# Designing a nanobody against a Thomasclavelia saccharogumia metallophosphoesterase family protein

Target: MKKIVIISDTHDVLRDEVIKELNTCDLIFHAGDFVKEEIYQQLQKIAPIIAVKGNNDKFDLPEELNCEIAGHKFYLTHQKKNVQNVDFYIFGHSHRYLEQKIDNTYYLNPGSCGRRRFSLPLTYMILYIDKNNYYVVRREIKR

Starting nanobody, numbered sequentially along the chain: EVQLVESGGGLVQAGGSLRLSCVASGITLMSPENAWYRQPPGNERDWVATIMYIMTTIADSVKGRFTVSRDNAKNTLYLQMNSLEPEDTATYYCWDEEEIIWGQGTLVTVSS

Predicted complex (target, then binder):
Amino acid sequence: MKKIVIISDTHDVLRDEVIKELNTCDLIFHAGDFVKEEIYQQLQKIAPIIAVKGNNDKFDLPEELNCEIAGHKFYLTHQKKNVQNVDFYIFGHSHRYLEQKIDNTYYLNPGSCGRRRFSLPLTYMILYIDKNNYYVVRREIKR
Amino acid sequence: EVQLVESGGGLVQAGGSLRLSCVASGITLMSPENAWYRQPPGNERDWVATIMYIMTTIADSVKGRFTVSRDNAKNTLYLQMNSLEPEDTATYYCWDEEEIIWGQGTLVTVSS
């Protein structure tokens, strides 16, 4: 199976635990809020990245996108919007981890793996996927 | 059935040039994005170059020495490497976005 690491709301922090995980992935999805373009560039050095613009991003990224990966339809946006006809709906913003399947769409928010906000845990998500199968793994960074 | 095969690696003296090829089968390399990554011996994977439609980006460490291109008629991704240095020694991998697939890699060794 292919390994997709899904992260969001890194802001100005890239933690060693995340970097180690990314060194073995096939693709990074980032749901926005890098704050600094240097974080985007550091992630790109480690693995191929597909990313959208968050509220606090000033460098050139799309506000939303659709792509097809391993035969599955993906929608990526920072703030959750209207329902999309896709297999995976990836978003961020809230810093709250979510996995929820509604009808044929899997809604995924990795939470934040960067700067701690409130008392929320630092989290990220791994999507293992091929043409016929997938599963999601939650990772928590204990600090 | 979907495969990426790199070729063109080998032993070269510092200051030399090599052209790497990545031939695809089972997919078209005209997909949104393709990339070259390299892994130096005993080190982590490192980004080299990306091509998306008509736009290319090159890592700062190789900017001005390396260029990336695609040939649609041959379904082939290229990496032209000039002014090679010993620190360019690595296994070079091509990558495709549509299937998130890697090639097997081609070894480049640059001797002083």
């Amino acid at each position: 199976m292919k390994k997709i690491v899904i992260i969001s709301d890194t802001h100005d922090v890239l933690r060693d635990e995340v970097i180690k995980e990314l060194n073995t992935c096939d693709l990074i999805f980032h749901a926005g809020d890098f704050v600094k373009e240097e974080i985007y560039q550091q992630l790109q050095k480690i693995a191929p990245i597909i990313a959208v613009k968050g509220n606090n991003d000033k460098f050139d990224l799309p506000e939303e996108l659709n792509c097809e990966i391993a035969g599955h339809k993906f929608y990526l946006t920072h703030q959750k919007k209207n329902v999309q006809n896709v297999d995976f709906y990836i978003f961020g913003h809230s810093h709250r981890y979510l996995e929820q399947k509604i009808d044929n769409t899997y809604y995924l928010n990795p939470g934040s793996c960067g700067r701690r906000r409130f008392s929320l845990p630092l989290t990220y998500m791994i999507l293992y996927i091929d043409k016929n199968n997938y599963y999601v793994v939650r990772r928590e960074i204990k600090r | 059935e979907v495969q990426l095969v790199e070729s063109g690696g080998g032993l070269v003296q510092a200051g030399g040039s090599l052209r790497l090829s990545c031939v695809a089968s089972g997919i078209t390399l005209m997909s949104p994005e393709n990339a070259w990554y390299r892994q130096p011996p005993g080190n982590e994977r490192d980004w080299v170059a990306t091509i998306m439609y008509i736009m290319t980006t090159i890592a700062d460490s190789v900017k001005g020495r390396f260029t990336v291109s695609r040939d649609n008629a041959k379904n082939t991704l290229y990496l032209q490497m000039n002014s090679l240095e010993p620190e360019d020694t690595a296994t070079y991998y091509c990558w495709d976005e549509e299937e998130i697939i890697w090639g097997q890699g081609t070894l480049v060794t640059v001797s002083s």

All structures and binding effects here are computed predictions, not measurements.

## Design 1

Q: Only a predicted improvement in binding will do. Do E97P, E98D and I101T together qualify? In the binder's CDR3, Glu97 packs against target Ile50, Glu98 forms a backbone hydrogen bond with Ala70, and Ile101 grazes Lys2.

A: They don't; predicted binding drops sharply, and the starting sequence remains the reference. No reliable pose emerges. Proline may distort the backbone beside the Ala70 bond, but the replacements are not tested separately.

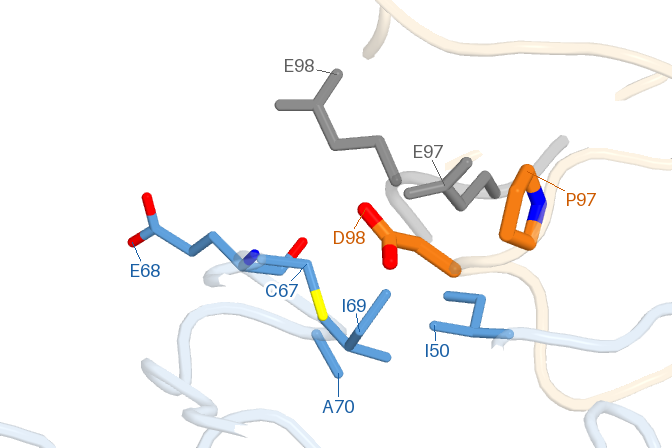
E97P and E98D overlaid on the earlier pose near target Ile50 and Ala70, with old side chains gray, new ones orange and target residues blue. These views use one predicted model apiece and draw its polar contacts as dashes; the discussion ignores those that don't recur across predictions.

## Design 2

Q: How do E98Y and I100T affect computed affinity? Binder Glu98 bonds to target Ala70, while Ile100 rests against Lys2, Ile4, Asp26, Leu27 and Ile69.

A: Predicted affinity decreases greatly, and the binder cannot be placed with confidence. Small, polar threonine may suit this largely hydrophobic patch poorly, though the tyrosine could also be responsible.

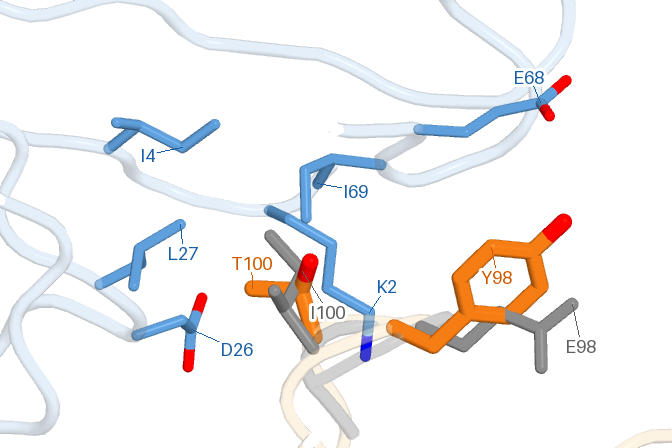
E98Y and I100T overlaid on the earlier pose near target Ile4, Leu27 and Glu68.

## Design 3

Q: Would E33S, E98R and I100V make predicted binding weaker or stronger? Binder Glu33, in CDR1, brushes target Ile49; Glu98 holds Ala70, and Ile100 covers the Leu27 patch.

A: Much weaker, the prediction says, with no dependable pose. Valine is hydrophobic but may be too short for the patch; its effect is entangled with the others.

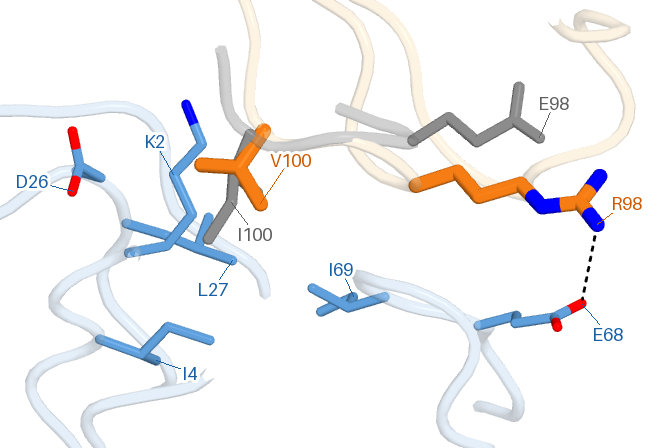
E98R and I100V with target Ile4, Leu27 and Glu68.

## Design 4

Q: Do E33S, E98Y and I101L leave modelled binding better or worse? Binder Glu33 and Ile101 lightly touch target Ile49 and Lys2, respectively, and Glu98 pairs with Ala70.

A: Far worse, as modelled. The pose is uncertain even with Ile100 intact, and no contacts are available to explain why.

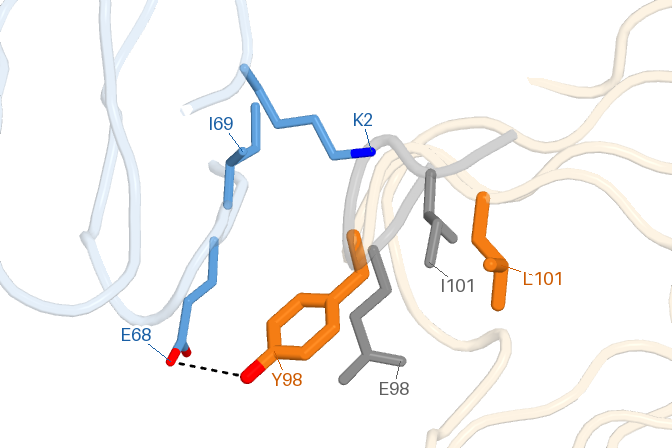
E98Y and I101L with target Lys2, Glu68 and Ile69.

## Design 5

Q: Is binding expected to rise after T57F and I100T? Binder Thr57, in CDR2, just reaches target Gln44, and Ile100 sits on the Leu27 patch.

A: No, predicted binding falls steeply, without a credible pose. Both designs containing I100T fare badly, which casts suspicion on threonine without isolating it.

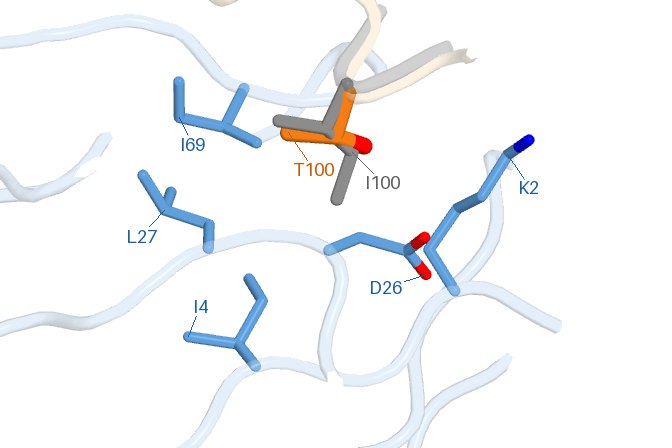
I100T overlaid on the earlier pose near target Ile4, Leu27 and Ile69.

## Design 6

Q: Is E33F worth making? Binder Glu33 has only a glancing contact with target Ile49.

A: Probably, yes. A large gain in binding is predicted, and this design becomes the reference. Phe33 packs against the target's strand residues Ile50, Leu65, Asn66 and Cys67. An aromatic ring likely suits this mostly nonpolar surface better than a charge.

The pose also shifts. Binder Trp47, Thr50 and Met52 gain contacts with target Gln41, Gln44 and Pro62, respectively, while binder Glu44 and Arg45 lose those with target Asn23 and Leu22.

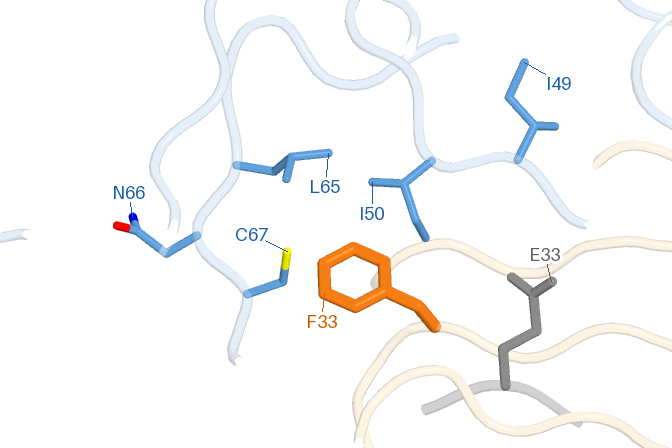
E33F with target Ile50, Leu65, Asn66 and Cys67.

## Design 7

Q: Do E97S and I100L qualify as an improvement? Binder Glu97 now lies against target Ile50, Cys67 and Ile69, and Ile100 against Lys2, Asp26, Leu27 and Ile69.

A: They qualify; predicted binding goes up, and both enter the reference. Ser97 barely meets the target. Leu100 adds packing on Ile4 and a hydrogen bond from its backbone to Lys2, and binder Glu98 regains its Ala70 bond. Leucine's shape or the removal of a charge from nonpolar surroundings could explain the gain.

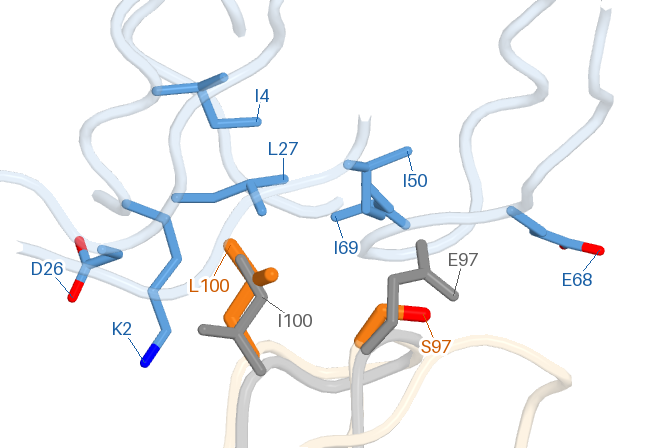
E97S and I100L with target Lys2, Ile4, Leu27 and Ile50.

## Design 8

Q: What do Y53V and T57I do to predicted affinity? In CDR2, Tyr53 packs against target Pro62 and Leu65 and hydrogen-bonds to the Asn66 backbone. Thr57 leans on Tyr40 in a target helix.

A: Computed affinity decreases, so the reference stands. Val53 makes no lasting contact, Ile57 only skims Tyr40, Asp60 and Leu61, and binder Tyr37 loses its bonds to the target backbone. Valine may be too short to reach Pro62, though either replacement could be at fault.

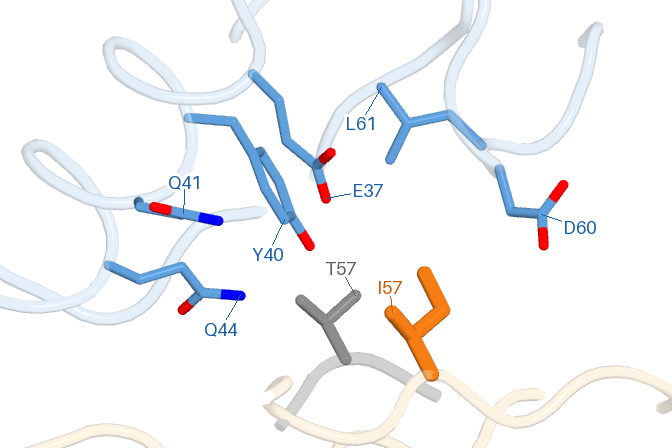
T57I with target Tyr40, Asp60 and Leu61.

## Design 9

Q: With Y53V, T57W and W95D, is predicted binding weaker or stronger than for the reference? Binder Tyr53 contacts target Pro62, Leu65 and Asn66, Thr57 contacts Tyr40, and Trp95 in CDR3 covers Leu27 and Pro48.

A: It is predicted to be much weaker, and no trustworthy pose appears. Trading a large ring for a charge on a hydrophobic surface is a plausible cause, although the CDR2 replacements may contribute.

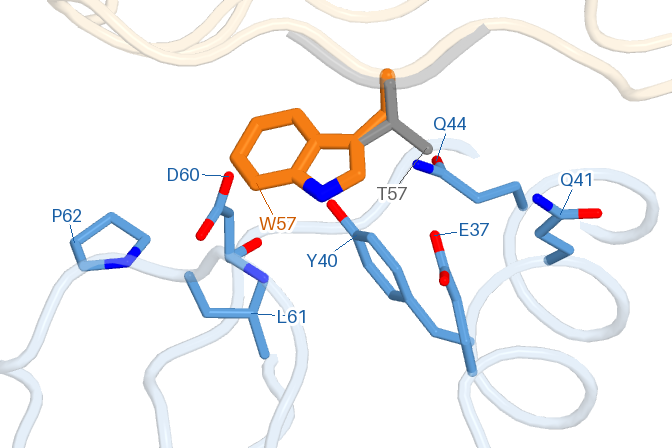
T57W overlaid on the earlier pose near target Tyr40, Gln41 and Gln44.

## Design 10

Q: Is computed binding better or worse with S97K and E98Q? Binder Ser97 grazes target Ile50, Glu68 and Ile69. Glu98 bonds to Ala70 and sits near the like-charged Glu68.

A: Far worse in the prediction, with no settled pose. Glutamine should relieve the repulsion, so suspicion falls on the long, charged lysine beside nonpolar residues, but this is unproven.

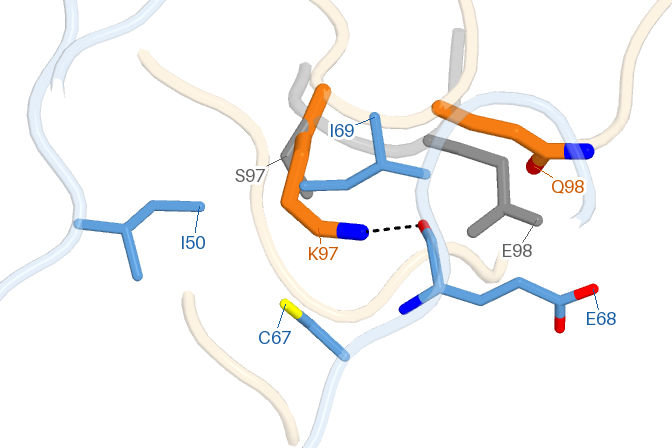
S97K and E98Q with target Ile50, Glu68 and Ile69.

## Design 11

Q: Does modelled binding rise after F33L? Binder Phe33 spans target Ile50, Leu65, Asn66 and Cys67.

A: No, it is predicted to fall, and Phe33 stays. Leu33 retains only Ile50, although binder Pro32 picks up Cys67. Hydrophobicity alone seems insufficient; the ring's breadth probably matters.

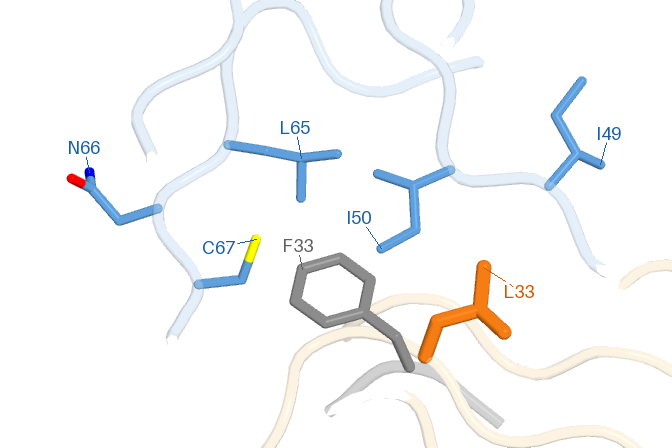
F33L with target Ile50, Leu65 and Cys67.

## Design 12

Q: Is L100Y worth making? Binder Leu100 packs against target Lys2, Ile4, Leu27 and Ile69, and its backbone bonds to Lys2.

A: Probably not; a large loss of binding is predicted. Tyr100 still touches Lys2 and Ile69 but loses Ile4, Leu27 and the hydrogen bond. Binder Glu98 also lets go of Ala70. The ring seems too bulky to settle here, and new contacts elsewhere do not compensate.

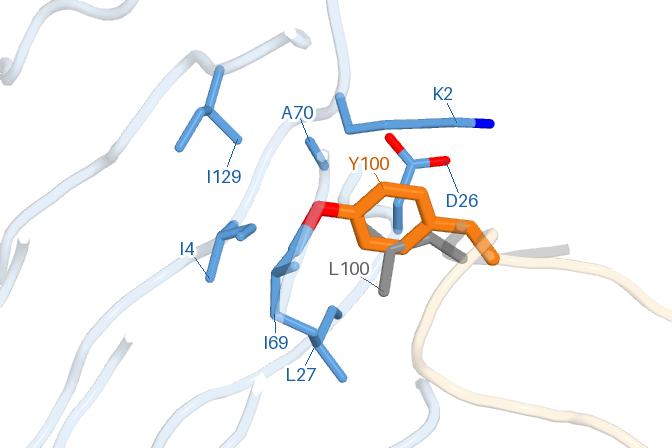
L100Y with target Lys2, Ile4, Leu27 and Ile69.

## Design 13

Q: Do Y53L, T57Q and E98L qualify as an improvement? Binder Tyr53 touches target Pro62, Leu65 and Asn66, Thr57 rests on Tyr40, and Glu98 bonds to Ala70 beside Glu68.

A: They qualify; modelled binding goes up, and all three join the reference. Leu53 keeps only Pro62, while Gln57 hydrogen-bonds to Tyr40 and Gln44. Leu98 preserves the Ala70 bond and packs against Glu68. Relief of charge repulsion and the new hydrogen bonds may help, but no single replacement can claim the gain.

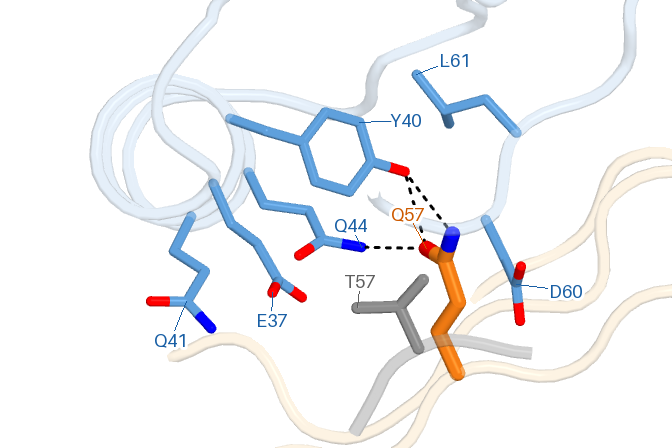
T57Q with target Tyr40 and Gln44.

## Design 14

Q: How do S97K and L100G affect computed affinity? Binder Ser97 brushes target Ile50, Glu68 and Ile69, while Leu100 fills the patch around Ile4 and Leu27.

A: Predicted affinity decreases greatly, and no convincing pose remains. Glycine has no side chain to fill the patch, and lysine again brings charge near nonpolar residues; either could be enough.

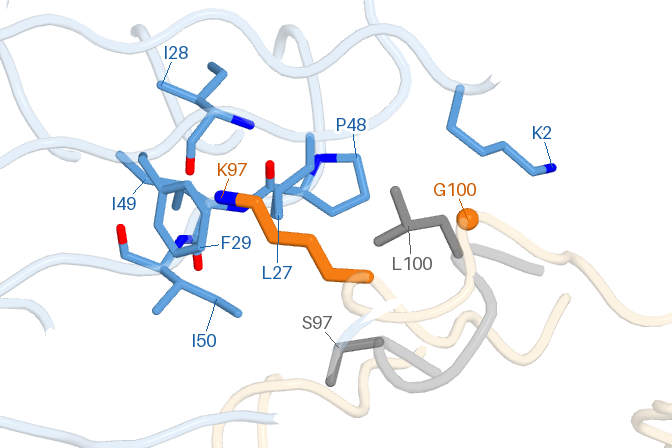
S97K and L100G overlaid on the earlier pose near target Lys2, Leu27 and Ile50.

## Design 15

Q: Would P32N, M52H and Q57S make modelled binding weaker or stronger? Binder Pro32 has no stable contact, Met52 packs against target Pro62, and Gln57 bonds to Tyr40 and Gln44.

A: Probably neither; predicted binding is roughly equal, and the reference is kept. Asn32 and Ser57 make no steady contact, His52 grazes Asn66, and binder Leu53 and Met55 lose packing on the target's Asp60–Pro62 loop. The contacts do not explain the tie, which suggests Gln57's bonds are dispensable.

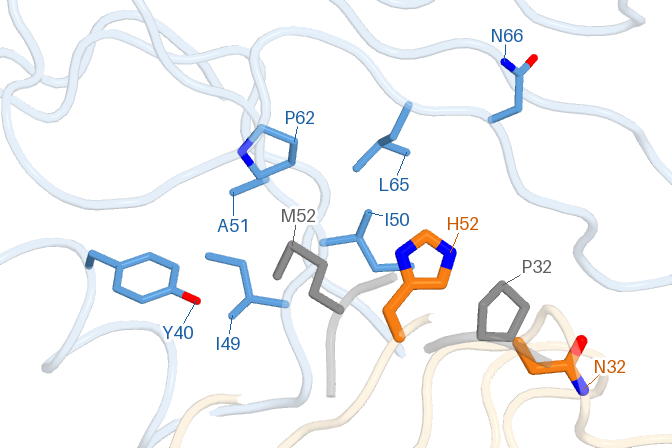
P32N and M52H with target Pro62, Leu65 and Asn66.

## Design 16

Q: Does M52L leave expected binding better or worse? Binder Met52 rests against target Pro62.

A: Neither; predicted binding looks about equal, so Met52 stays. Leu52 keeps Pro62 and adds Ile50. Similarly sized hydrophobic side chains appear interchangeable here.

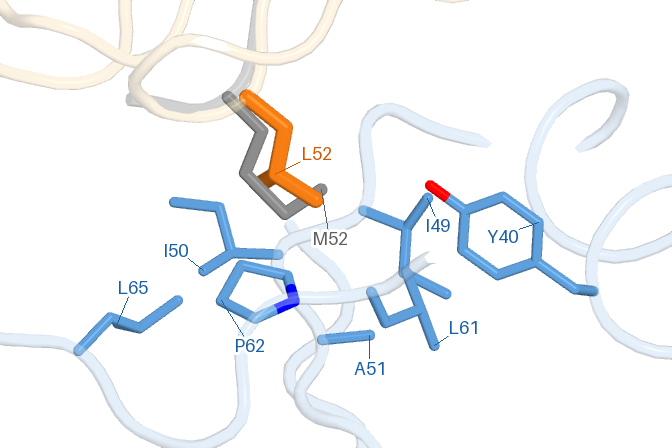
M52L with target Ile50 and Pro62.

## What this target wants

The best overall is design 13, carrying E33F, Y53L, T57Q, E97S, E98L and I100L. It is predicted to bind far better than the start, with a confidently modelled interface.

Final sequence: EVQLVESGGGLVQAGGSLRLSCVASGITLMSPFNAWYRQPPGNERDWVATIMLIMTQIADSVKGRFTVSRDNAKNTLYLQMNSLEPEDTATYYCWDSLELIWGQGTLVTVSS

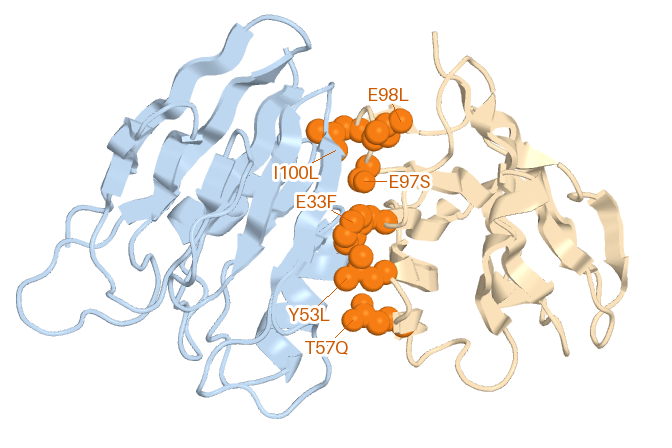
The final complex, with the target pale blue, the binder pale orange and side chains that differ from the start as orange spheres.

The predictions favor well-fitted hydrophobic side chains against the target's strands. Binder position 33 prefers phenylalanine over leucine or glutamate for covering Ile50, Leu65 and Cys67. Position 100 suits leucine against Ile4, Leu27 and Ile69. Both cases have support from single replacements.

Less directly, they favor small Ser97, uncharged Leu98 beside target Glu68, and CDR3 backbone bonds to Lys2 and Ala70. Binder Trp95 and Trp102 cover target Pro48, while framework Tyr37, Arg45 and Trp47 hold the stretch from Gln44 to Pro48; of these, only Trp95 is varied. CDR2 contacts around target Tyr40 and Pro62 appear more forgiving.

The predictions argue against tyrosine at binder position 100. Smaller residues there, lysine or proline at 97, aspartate at 95 and valine at 53 also look unpromising, though each appears only alongside other replacements.